Target, a pentatricopeptide repeat-containing protein from Acer (possibly one domain of it): MYAESGEAESARKVFSDLKRKDTMAWTSMIIGLAMHGHGEEALSTFKRMQEDATVSPDQITYIGVLCACSHVGLVEKGQRHFTEMINVYGIEPTIEHYGCMVDLLSRAGYFEEAERLFRKQQQL

Starting antibody Fv: VH: EVKLDETGGGLVQPGRPMKLSCVASGFDIDNRLMNWVRQSPEKGLEWVAQIFSAFVSTETYYSDSVKGRFTISRDDSKSSVYLQMNNLRAEDMGIYYCTSNDYAIIYWGQGTLVTVSA VL: DVVMTQTPLSLPVSLGDQASISCRSSQSHLQGTPNNQLHWYLQKPGQSPKLLIYKVSNRFSGVPDRFSGSGSGTDFTLKISRVEAEDLGVYFCSQITIDGITFGGGTKLEIK

Backbone model:
Amino acid sequence: MYAESGEAESARKVFSDLKRKDTMAWTSMIIGLAMHGHGEEALSTFKRMQEDATVSPDQITYIGVLCACSHVGLVEKGQRHFTEMINVYGIEPTIEHYGCMVDLLSRAGYFEEAERLFRKQQQL
Amino acid sequence: EVKLDETGGGLVQPGRPMKLSCVASGFDIDNRLMNWVRQSPEKGLEWVAQIFSAFVSTETYYSDSVKGRFTISRDDSKSSVYLQMNNLRAEDMGIYYCTSNDYAIIYWGQGTLVTVSA
Amino acid sequence: DVVMTQTPLSLPVSLGDQASISCRSSQSHLQGTPNNQLHWYLQKPGQSPKLLIYKVSNRFSGVPDRFSGSGSGTDFTLKISRVEAEDLGVYFCSQITIDGITFGGGTKLEIK
């Protein structure tokens, strides 16, 4: 168990103060939130990114999104985002994307499904 | 080569059922969004139903015009997608395409004609 | 409900003419999907639709450079710089989300 530090609040303020948020700015915030135990906020931030007509998610964005799903344990949302990445944005999954999904499925107790996906990952 | 091969169309009376099949070859439909899209002279291209078989669950979606009457399903071991159409109406008439998405609809089948006639 | 409106419904041209087809979405967003996910399809007589332009302005593999797409927000345009006989058919715009697909009503490009 880890308590949030004031450094996360500073990161949110820096991000809020950016006059123009490009894909890298959005992606950095999403990953930072996901990695520091703020998975729901990471997903909410991603939703806001999707609504910005001037940017599009990329491979790295989706690593953050899937990581957030894995840490929160959102199996269905994780699957939906994985499919969205491929079919809506045309982003091919990498070893890291599969790894996030394997972790998500394993944590949720879907061991047979996780093993099948791990074998697909090894074919990369 | 990638192919989507629709079968099962034909003539049907209003109120009767019909089942369409789509067999995919040349690519893996696992984790792909698969759709049925229909085309009529009156309405042009119209999305009908969508299915994705994710890692632990299958999600289905339907246009309002077919909800409650049509059922989309898949059998990944046969690389196949199905559309069960119940209580067919005249407005359901048209060419039915099986489609597969990547960043857009990349693969379209040749279509199978459904004619609904009294 | 999102409606995609194409104009014109019919576009008669002479070979070699420039052609322009418009697509307008009734809303600027589709369920959190950015509006830069608009695609164009061409359906030639007797054939299935085929992808022409994806993500507003990107030509699909094998599509000639006389086709170009542009637009943002709710308004999108497909242009053909010099119409050839093989370009005749019906053009559809489309947006795709995880929850479904919306198509424009189609624009028939035909000889005067």
């Amino acid at each position: 168990m880890y308590a949030e530090s004031g450094e996360a609040e500073s990161a949110r303020k820096v991000f809020s103060d950016l006059k123009r948020k490009d894909t890298m700015a959005w992606t950095s915030m999403i990953i930072g939130l996901a990695m520091h135990g703020h998975g729901e906020e990471a997903l909410s931030t991603f939703k806001r990114m999707q609504e910005d007509a001037t940017v599009s998610p990329d491979q790295i964005t989706y690593i953050g999104v899937l990581c957030a799903c894995s840490h929160v344990g959102l199996v269905e949302k994780g699957q939906r985002h994985f499919t969205e990445m491929i079919n809506v944005y045309g982003i091919e999954p990498t070893i890291e994307h599969y790894g996030c999904m394997v972790d998500l499925l394993s944590r949720a107790g879907y061991f047979e499904e996780a093993e099948r996906l791990f074998r697909k990952q090894q074919q990369l | 080569e990638v192919k989507l091969d629709e079968t099962g169309g034909g003539l049907v009376q209003p109120g009767r059922p019909m089942k369409l099949s789509c067999v995919a070859s040349g690519f893996d439909i696992d984790n792909r969004l698969m759709n049925w899209v229909r085309q009529s002279p009156e309405k042009g291209l119209e999305w009908v139903a969508q299915i994705f078989s994710a890692f632990v669950s299958t999600e289905t979606y339907y246009s309002d015009s077919v909800k409650g009457r049509f059922t989309i399903s898949r059998d990944d071991s046969k690389s196949s997608v199905y559309l069960q159409m119940n209580n067919l109406r005249a407005e359901d008439m048209g060419i039915y395409y099986c489609t597969s998405n990547d960043y857009a609809i990349i693969y379209w089948g040749q279509g199978t004609l459904v004619t609904v006639s009294a | 409900d999102v409606v995609m409106t194409q104009t014109p419904l019919s576009l008669p041209v002479s070979l070699g003419d420039q052609a322009s087809i418009s697509c307008r979405s009734s809303q600027s967003h589709l369920q959190g999907t950015p509006n830069n996910q608009l695609h164009w399809y061409l359906q030639k007589p007797g054939q299935s639709p085929k992808l022409l332009i994806y993500k507003v302005s990107n030509r699909f593999s094998g599509v000639p450079d006389r086709f170009s797409g542009s637009g943002s927000g709710t308004d999108f345009t497909l242009k053909i710089s010099r119409v050839e006989a093989e370009d005749l058919g019906v053009y559809f715009c489309s947006q795709i989300t995880i929850d479904g697909i919306t198509f424009g009503g189609g624009t028939k490009l035909e000889i005067k």

The site centered on a target helix running from Val75 to Tyr89. CDR-H2 lay against Gln79 and Phe82, while CDR-L1 reached Tyr89. Antibody residues carry H: or L: and are numbered sequentially along each chain; target residues have no prefix. All structures and binding effects were computed, and none was measured.

The first step, H:Asp28Ser/H:Phe52Tyr/H:Phe55Pro, was strongly disfavored by the calculation. H:Phe52 had rested on Thr83, and H:Phe55 on Gln79, Phe82, Met101, Leu105 and Leu117, while H:Asp28 had no stable partner. The variant could not be placed reliably, so the cause remained open.

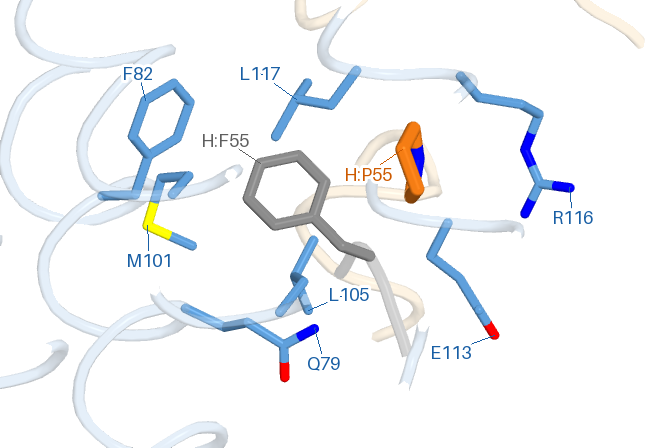
H:Phe55Pro near Phe82, Met101, Leu105 and Leu117, with the old side chain gray, the new one orange and the target blue. Dashes in these pictures mark polar contacts in a single prediction; the text follows the consensus of the predictions, so the two can differ.

H:Val56Thr/L:Gly32Thr/L:Gln37Gly left predicted binding about the same. Threonine resembles valine in shape but carries a hydroxyl, and it added a hydrogen bond to Gln79 while giving up Val75 and Glu113. H:Ser57 lost its own bond to Gln79, L:Gly37 no longer reached Tyr89, and L:Thr32 made no lasting contact. Gains and losses may have canceled, and the starting antibody remained the working design.

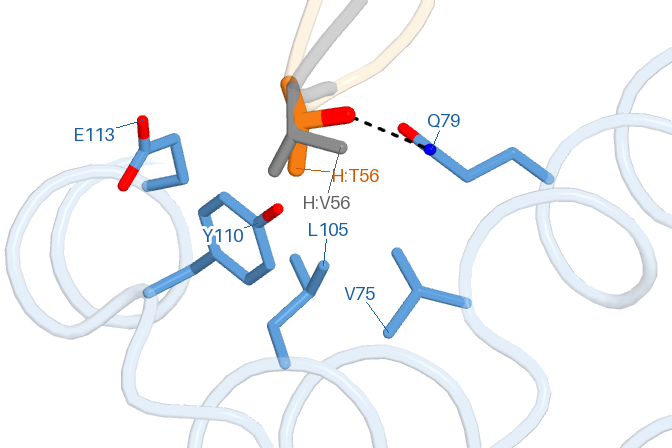
H:Val56Thr beside Val75, Gln79 and Tyr110.

Next, H:Asn101Ser/L:Gln37Tyr/L:Ile96Trp was expected to hurt. L:Gln37 had leaned on Tyr89, while H:Asn101 and L:Ile96 only grazed Asn87 and Val88, respectively. Two larger rings might have crowded this end of the helix, but the modelled placement was too uncertain to tell.

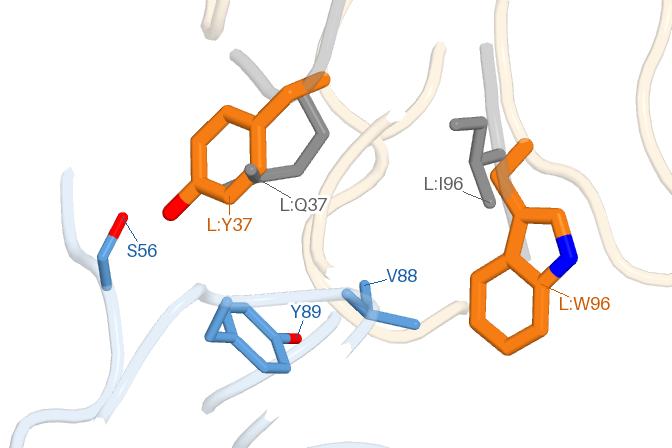
L:Gln37Tyr/L:Ile96Trp laid onto the earlier pose, near Val88 and Tyr89.

H:Asn101Arg/H:Asp102Asn/L:Asp99Glu was predicted to weaken binding. H:Arg101 bonded to the Asn87 backbone, and H:Asn102 removed a negative charge near Glu92, both seemingly useful. L:Glu99 stayed clear of the target. Apart from L:Pro34 slipping off Tyr89, the contacts offered little explanation.

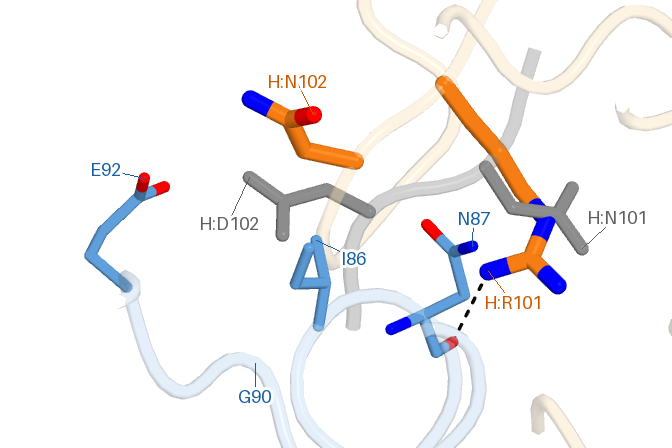
H:Asn101Arg/H:Asp102Asn beside Asn87 and Glu92.

The calculation favored H:Val56Thr/L:Gly32Thr/L:Thr33Ile, which became the working design. H:Thr56 again replaced H:Ser57 as a hydrogen-bonding partner of Gln79. Neither new light-chain residue touched the target steadily, yet backbone hydrogen bonds appeared from H:Asn31 and H:Leu33 to Asn87, and between L:Asn35 and Gln50. Two of these changes had appeared in the neutral second step, so the difference lay in adding L:Ile33, keeping L:Gln37, or both.

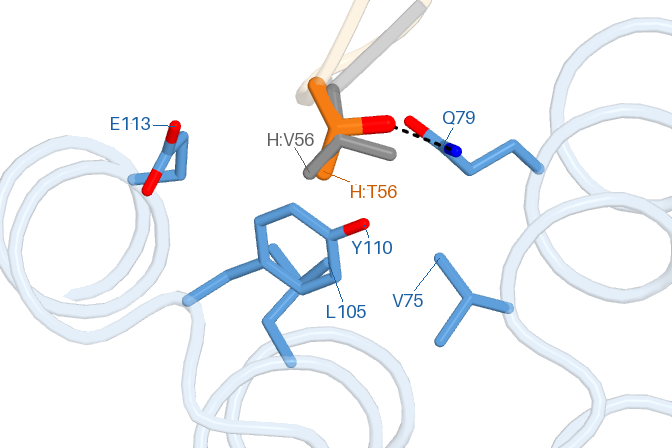
H:Val56Thr beside Gln79, Leu105 and Tyr110.

H:Ser57Leu, made alone, was predicted to strengthen binding and was carried forward. The serine had been left without a steady partner, whereas leucine lay against Glu76 and Gln79 and bonded to Gln79 through its backbone. H:Phe52 and H:Glu59 now reached Arg80, and H:Thr56 reached Glu113, although some neighboring contacts with Gln79 and Thr83 lapsed. Long polar side chains have nonpolar stems, and covering these probably explained the gain.

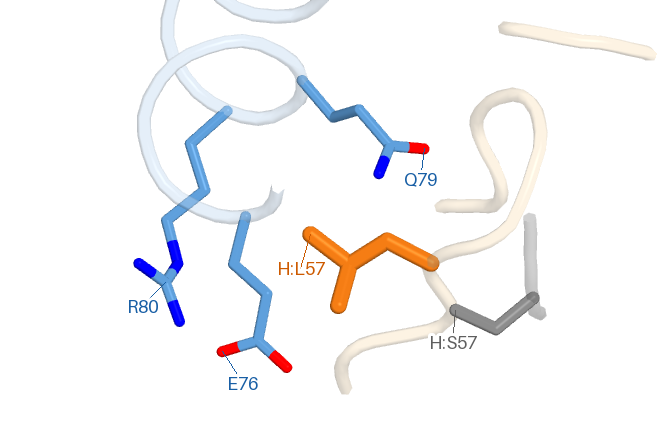
H:Ser57Leu against Glu76, Gln79 and Arg80.

H:Phe52Leu/H:Asn101Gln/L:Thr32Ala was expected to hurt badly. Phenylalanine had spanned Arg80 and Thr83, but leucine kept only Thr83, and H:Leu57 came away from Glu76. H:Gln101 gained a bond to the Asn87 backbone, while H:Asp102 approached the like-charged Glu92. L:Ala32 lost the threonine's faint contacts. Poorer coverage of the helix was a plausible cause, though no change was isolated.

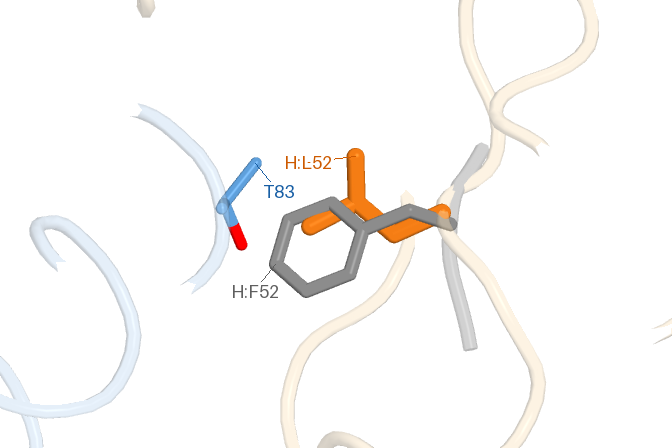
H:Phe52Leu beside Thr83, with the old binder laid onto the new pose.

H:Leu57Ile/L:Asn35Lys/L:Ile98Leu was disfavored. L:Asn35 had hydrogen-bonded to Ser56 and the backbones of Asp52 and Val55, whereas lysine merely rested on Glu51. H:Ile57 traded Glu76 for Arg80 and lost its backbone bond, and L:Leu98 left Thr83 and Glu84. Leucine and isoleucine branch at different points, so even these conservative swaps may have spoiled the fit.

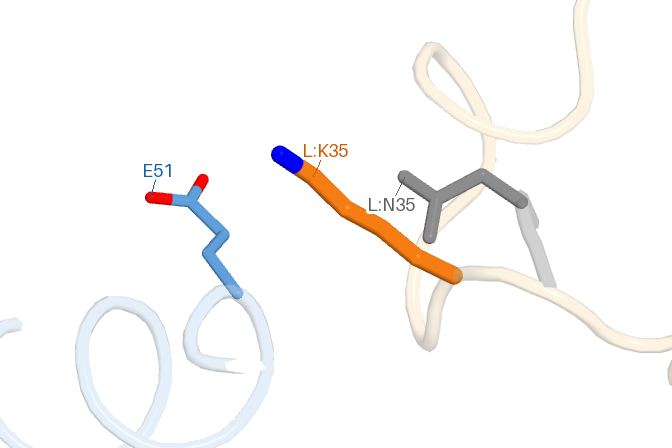
L:Asn35Lys beside Glu51, with the old binder laid onto the new pose.

On its own, L:Ile98Trp caused a large drop in predicted binding. Isoleucine had sat on Thr83 and Glu84; tryptophan lay on Glu84 and Val88 instead. H:Glu59 also lost Arg80, and L:Asn35 its bond to Asp52. Like leucine before it, tryptophan missed Thr83, suggesting that this position needed isoleucine's particular shape more than extra nonpolar surface.

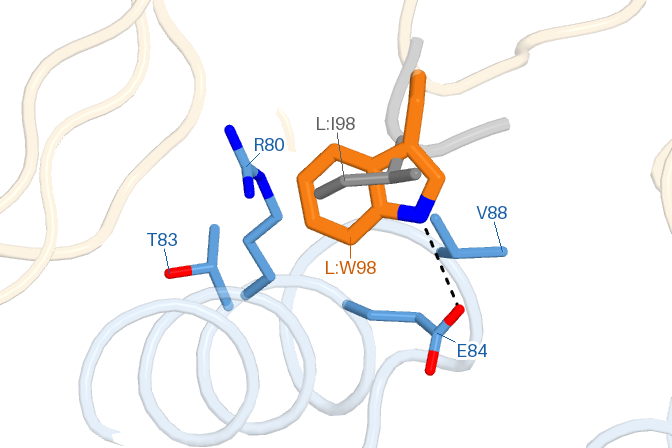
L:Ile98Trp among Arg80, Thr83, Glu84 and Val88.

With H:Ala54Leu/H:Phe55Asp/L:Thr33Ile's isoleucine turned to leucine (L:Ile33Leu), binding was predicted to weaken. H:Leu54 took over part of the phenylalanine's patch, at Met101 and Leu117, while H:Asp55 formed a salt bridge with Arg116 but sat near the negative Glu113. L:Leu33 made no stable contact. The pose shifted, and the backbone bonds from H:Asn31 and H:Leu33 to Asn87 disappeared. A charge may have been ill suited to the edge of this nonpolar patch.

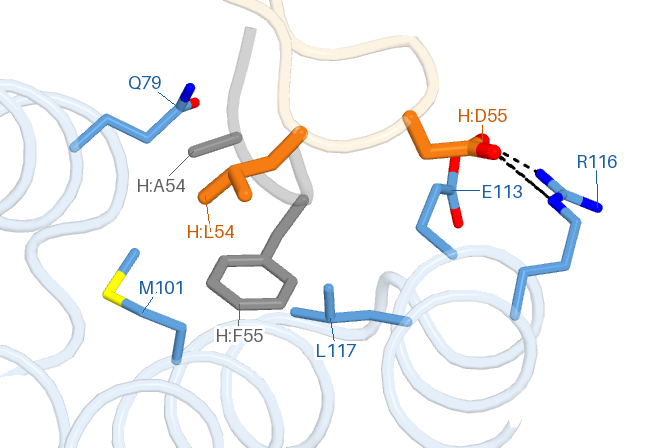
H:Ala54Leu/H:Phe55Asp near Met101, Glu113, Arg116 and Leu117, with the old binder laid onto the new pose.

The calculation disfavored H:Phe52Tyr/H:Asp102Ile/L:Gln31Lys. H:Ile102 only skimmed the target, as the aspartate had, and position L:31 stayed out of contact. H:Tyr52 kept Thr83 but lost Arg80, as did H:Glu59, and H:Leu57 moved from Glu76 to Arg80. The added hydroxyl may have unsettled CDR-H2.

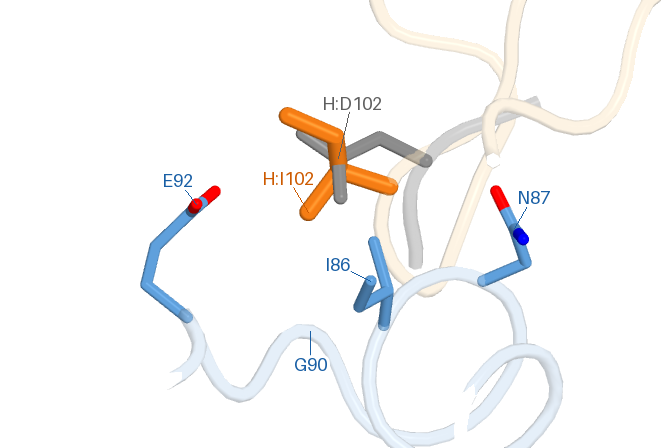
H:Asp102Ile near Ile86, Asn87, Gly90 and Glu92.

H:Phe55Pro/L:Asn35Arg/L:Asp99Glu was expected to help and became the working design. Proline touched only Leu105 and Glu113, much less than phenylalanine had covered. Arginine stayed on Asp52 and Ala53 without asparagine's hydrogen bonds, and L:Glu99 had no partner. H:Ala54 regained Gln79 and L:Ile98 added Arg80, but H:Leu57 lost its backbone bond and H:Asp102 neared Glu92. These contacts did not readily explain the gain; proline may have stiffened its loop, or arginine suited the acidic surroundings. The proline had also been in the first step, so its effect seemed to depend on the accompanying residues.

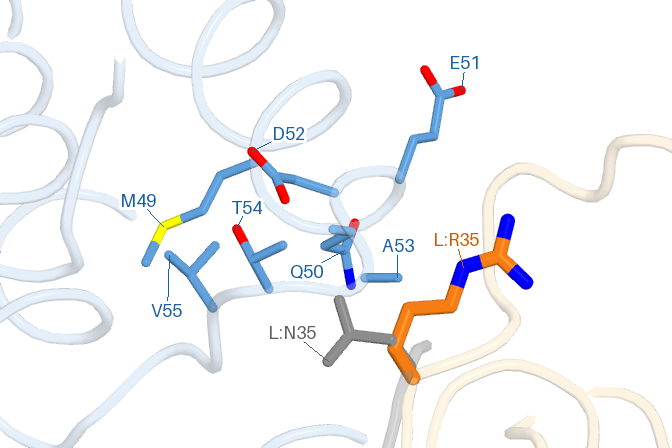
L:Asn35Arg beside Glu51, Asp52 and Ala53.

H:Asn31Leu/H:Arg32Lys/L:Ile96Leu was predicted to weaken binding. H:Leu31 kept the backbone bond to Asn87 and added packing on Phe82 and Ile86, while the other two positions remained marginal. L:Ile98 lost Thr83, which may have mattered, but the mostly richer contacts left the result unexplained.

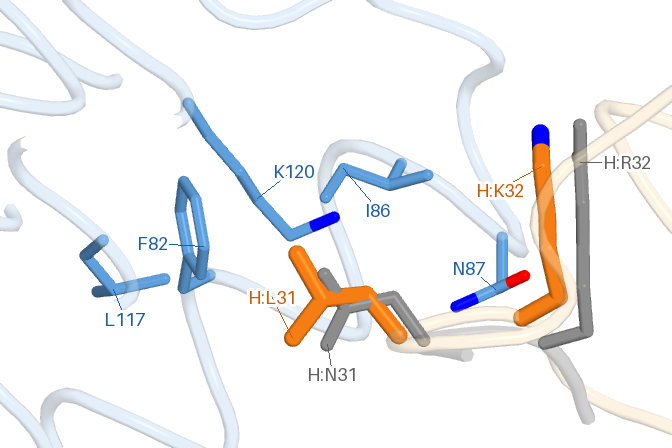
H:Asn31Leu/H:Arg32Lys near Phe82, Ile86 and Asn87.

H:Asp30Ser/H:Phe52Tyr/L:Gln31Lys was expected to hurt. Each change removed something: H:Asp30's salt bridge with Lys120, H:Phe52's contact with Arg80, and L:Gln31's contact with Lys47, a neighbor that another lysine would tend to repel. Any of these losses could have contributed.

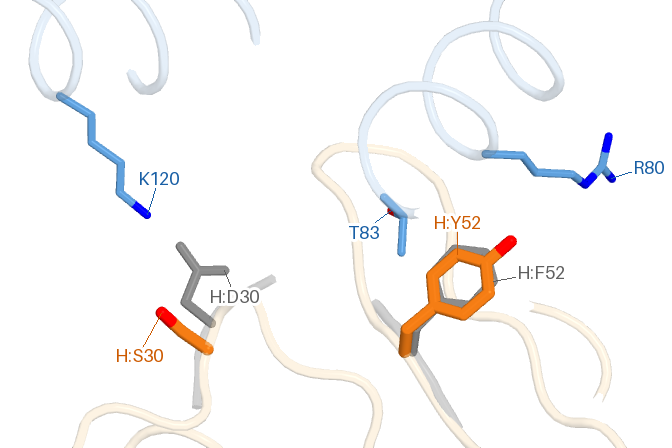
H:Asp30Ser/H:Phe52Tyr with Arg80, Thr83 and Lys120.

H:Phe52Tyr/H:Tyr103Asn/L:Leu30Asp was strongly disfavored. H:Asn103 still met Gly90, though with a much smaller side chain, and neither residue at L:30 held the target. H:Tyr52 again missed Arg80. The Lys120 salt bridge, H:Leu33's backbone bond to Asn87 and L:Ile98's contact with Arg80 also vanished, suggesting a general loosening.

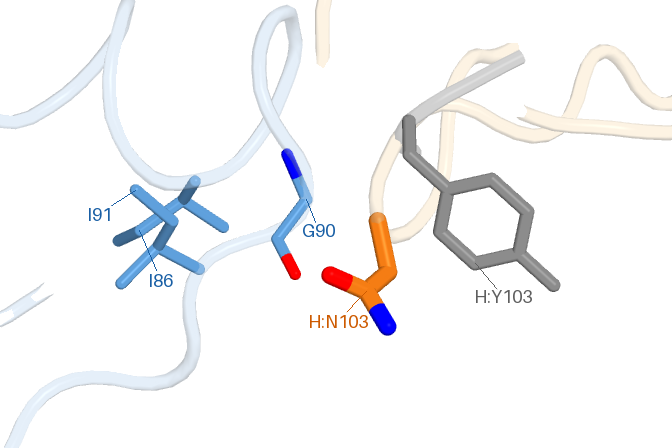
H:Tyr103Asn near Ile86, Gly90 and Ile91, with the old binder laid onto the new pose.

The best design overall carried H:Phe55Pro/H:Val56Thr/H:Ser57Leu and L:Gly32Thr/L:Thr33Ile/L:Asn35Arg/L:Asp99Glu. It was predicted to bind far better than the starting antibody, through a confidently modelled interface.

Final Fv: VH: EVKLDETGGGLVQPGRPMKLSCVASGFDIDNRLMNWVRQSPEKGLEWVAQIFSAPTLTETYYSDSVKGRFTISRDDSKSSVYLQMNNLRAEDMGIYYCTSNDYAIIYWGQGTLVTVSA VL: DVVMTQTPLSLPVSLGDQASISCRSSQSHLQTIPRNQLHWYLQKPGQSPKLLIYKVSNRFSGVPDRFSGSGSGTDFTLKISRVEAEDLGVYFCSQITIEGITFGGGTKLEIK

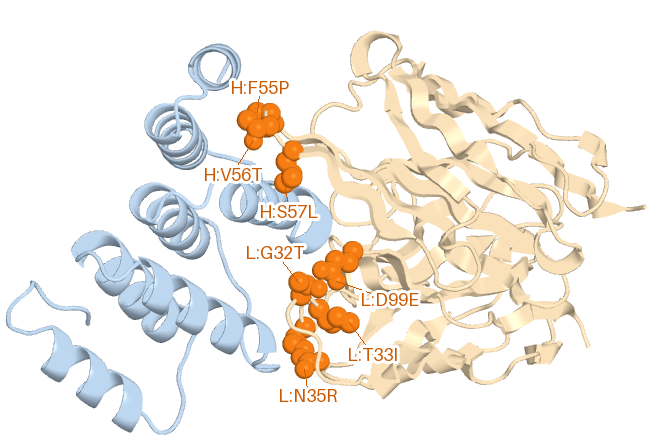
The final complex, with the target pale blue, the binder pale orange and the side chains that differ from the start as orange spheres.

The predictions favored close coverage of the helix from Glu76 to Tyr89. The clearest support, from single changes, was for leucine at H:57 against Glu76 and Gln79, and for isoleucine over tryptophan at L:98, against Thr83 and Glu84. The favored design also offered Gln79 a small hydrogen-bonding side chain at H:56, and Arg80 and Thr83 a phenylalanine at H:52. Acidic residues at H:59 and H:30 paired with Arg80 and Lys120, and the CDR-H1 backbone bonded to Asn87. Proline at H:55 met Leu105, while CDR-L1 covered Tyr89 and placed arginine by Asp52 and Ala53.

The predictions argued against bulk at L:98 and, less firmly because other changes came along, against tyrosine or leucine at H:52, aspartate at H:55 and replacing H:Asn101. Neither added contacts nor removal of the charge near Glu92 guaranteed a predicted gain, and variants that lost the phenylalanine's or glutamate's hold on Arg80 were consistently disfavored.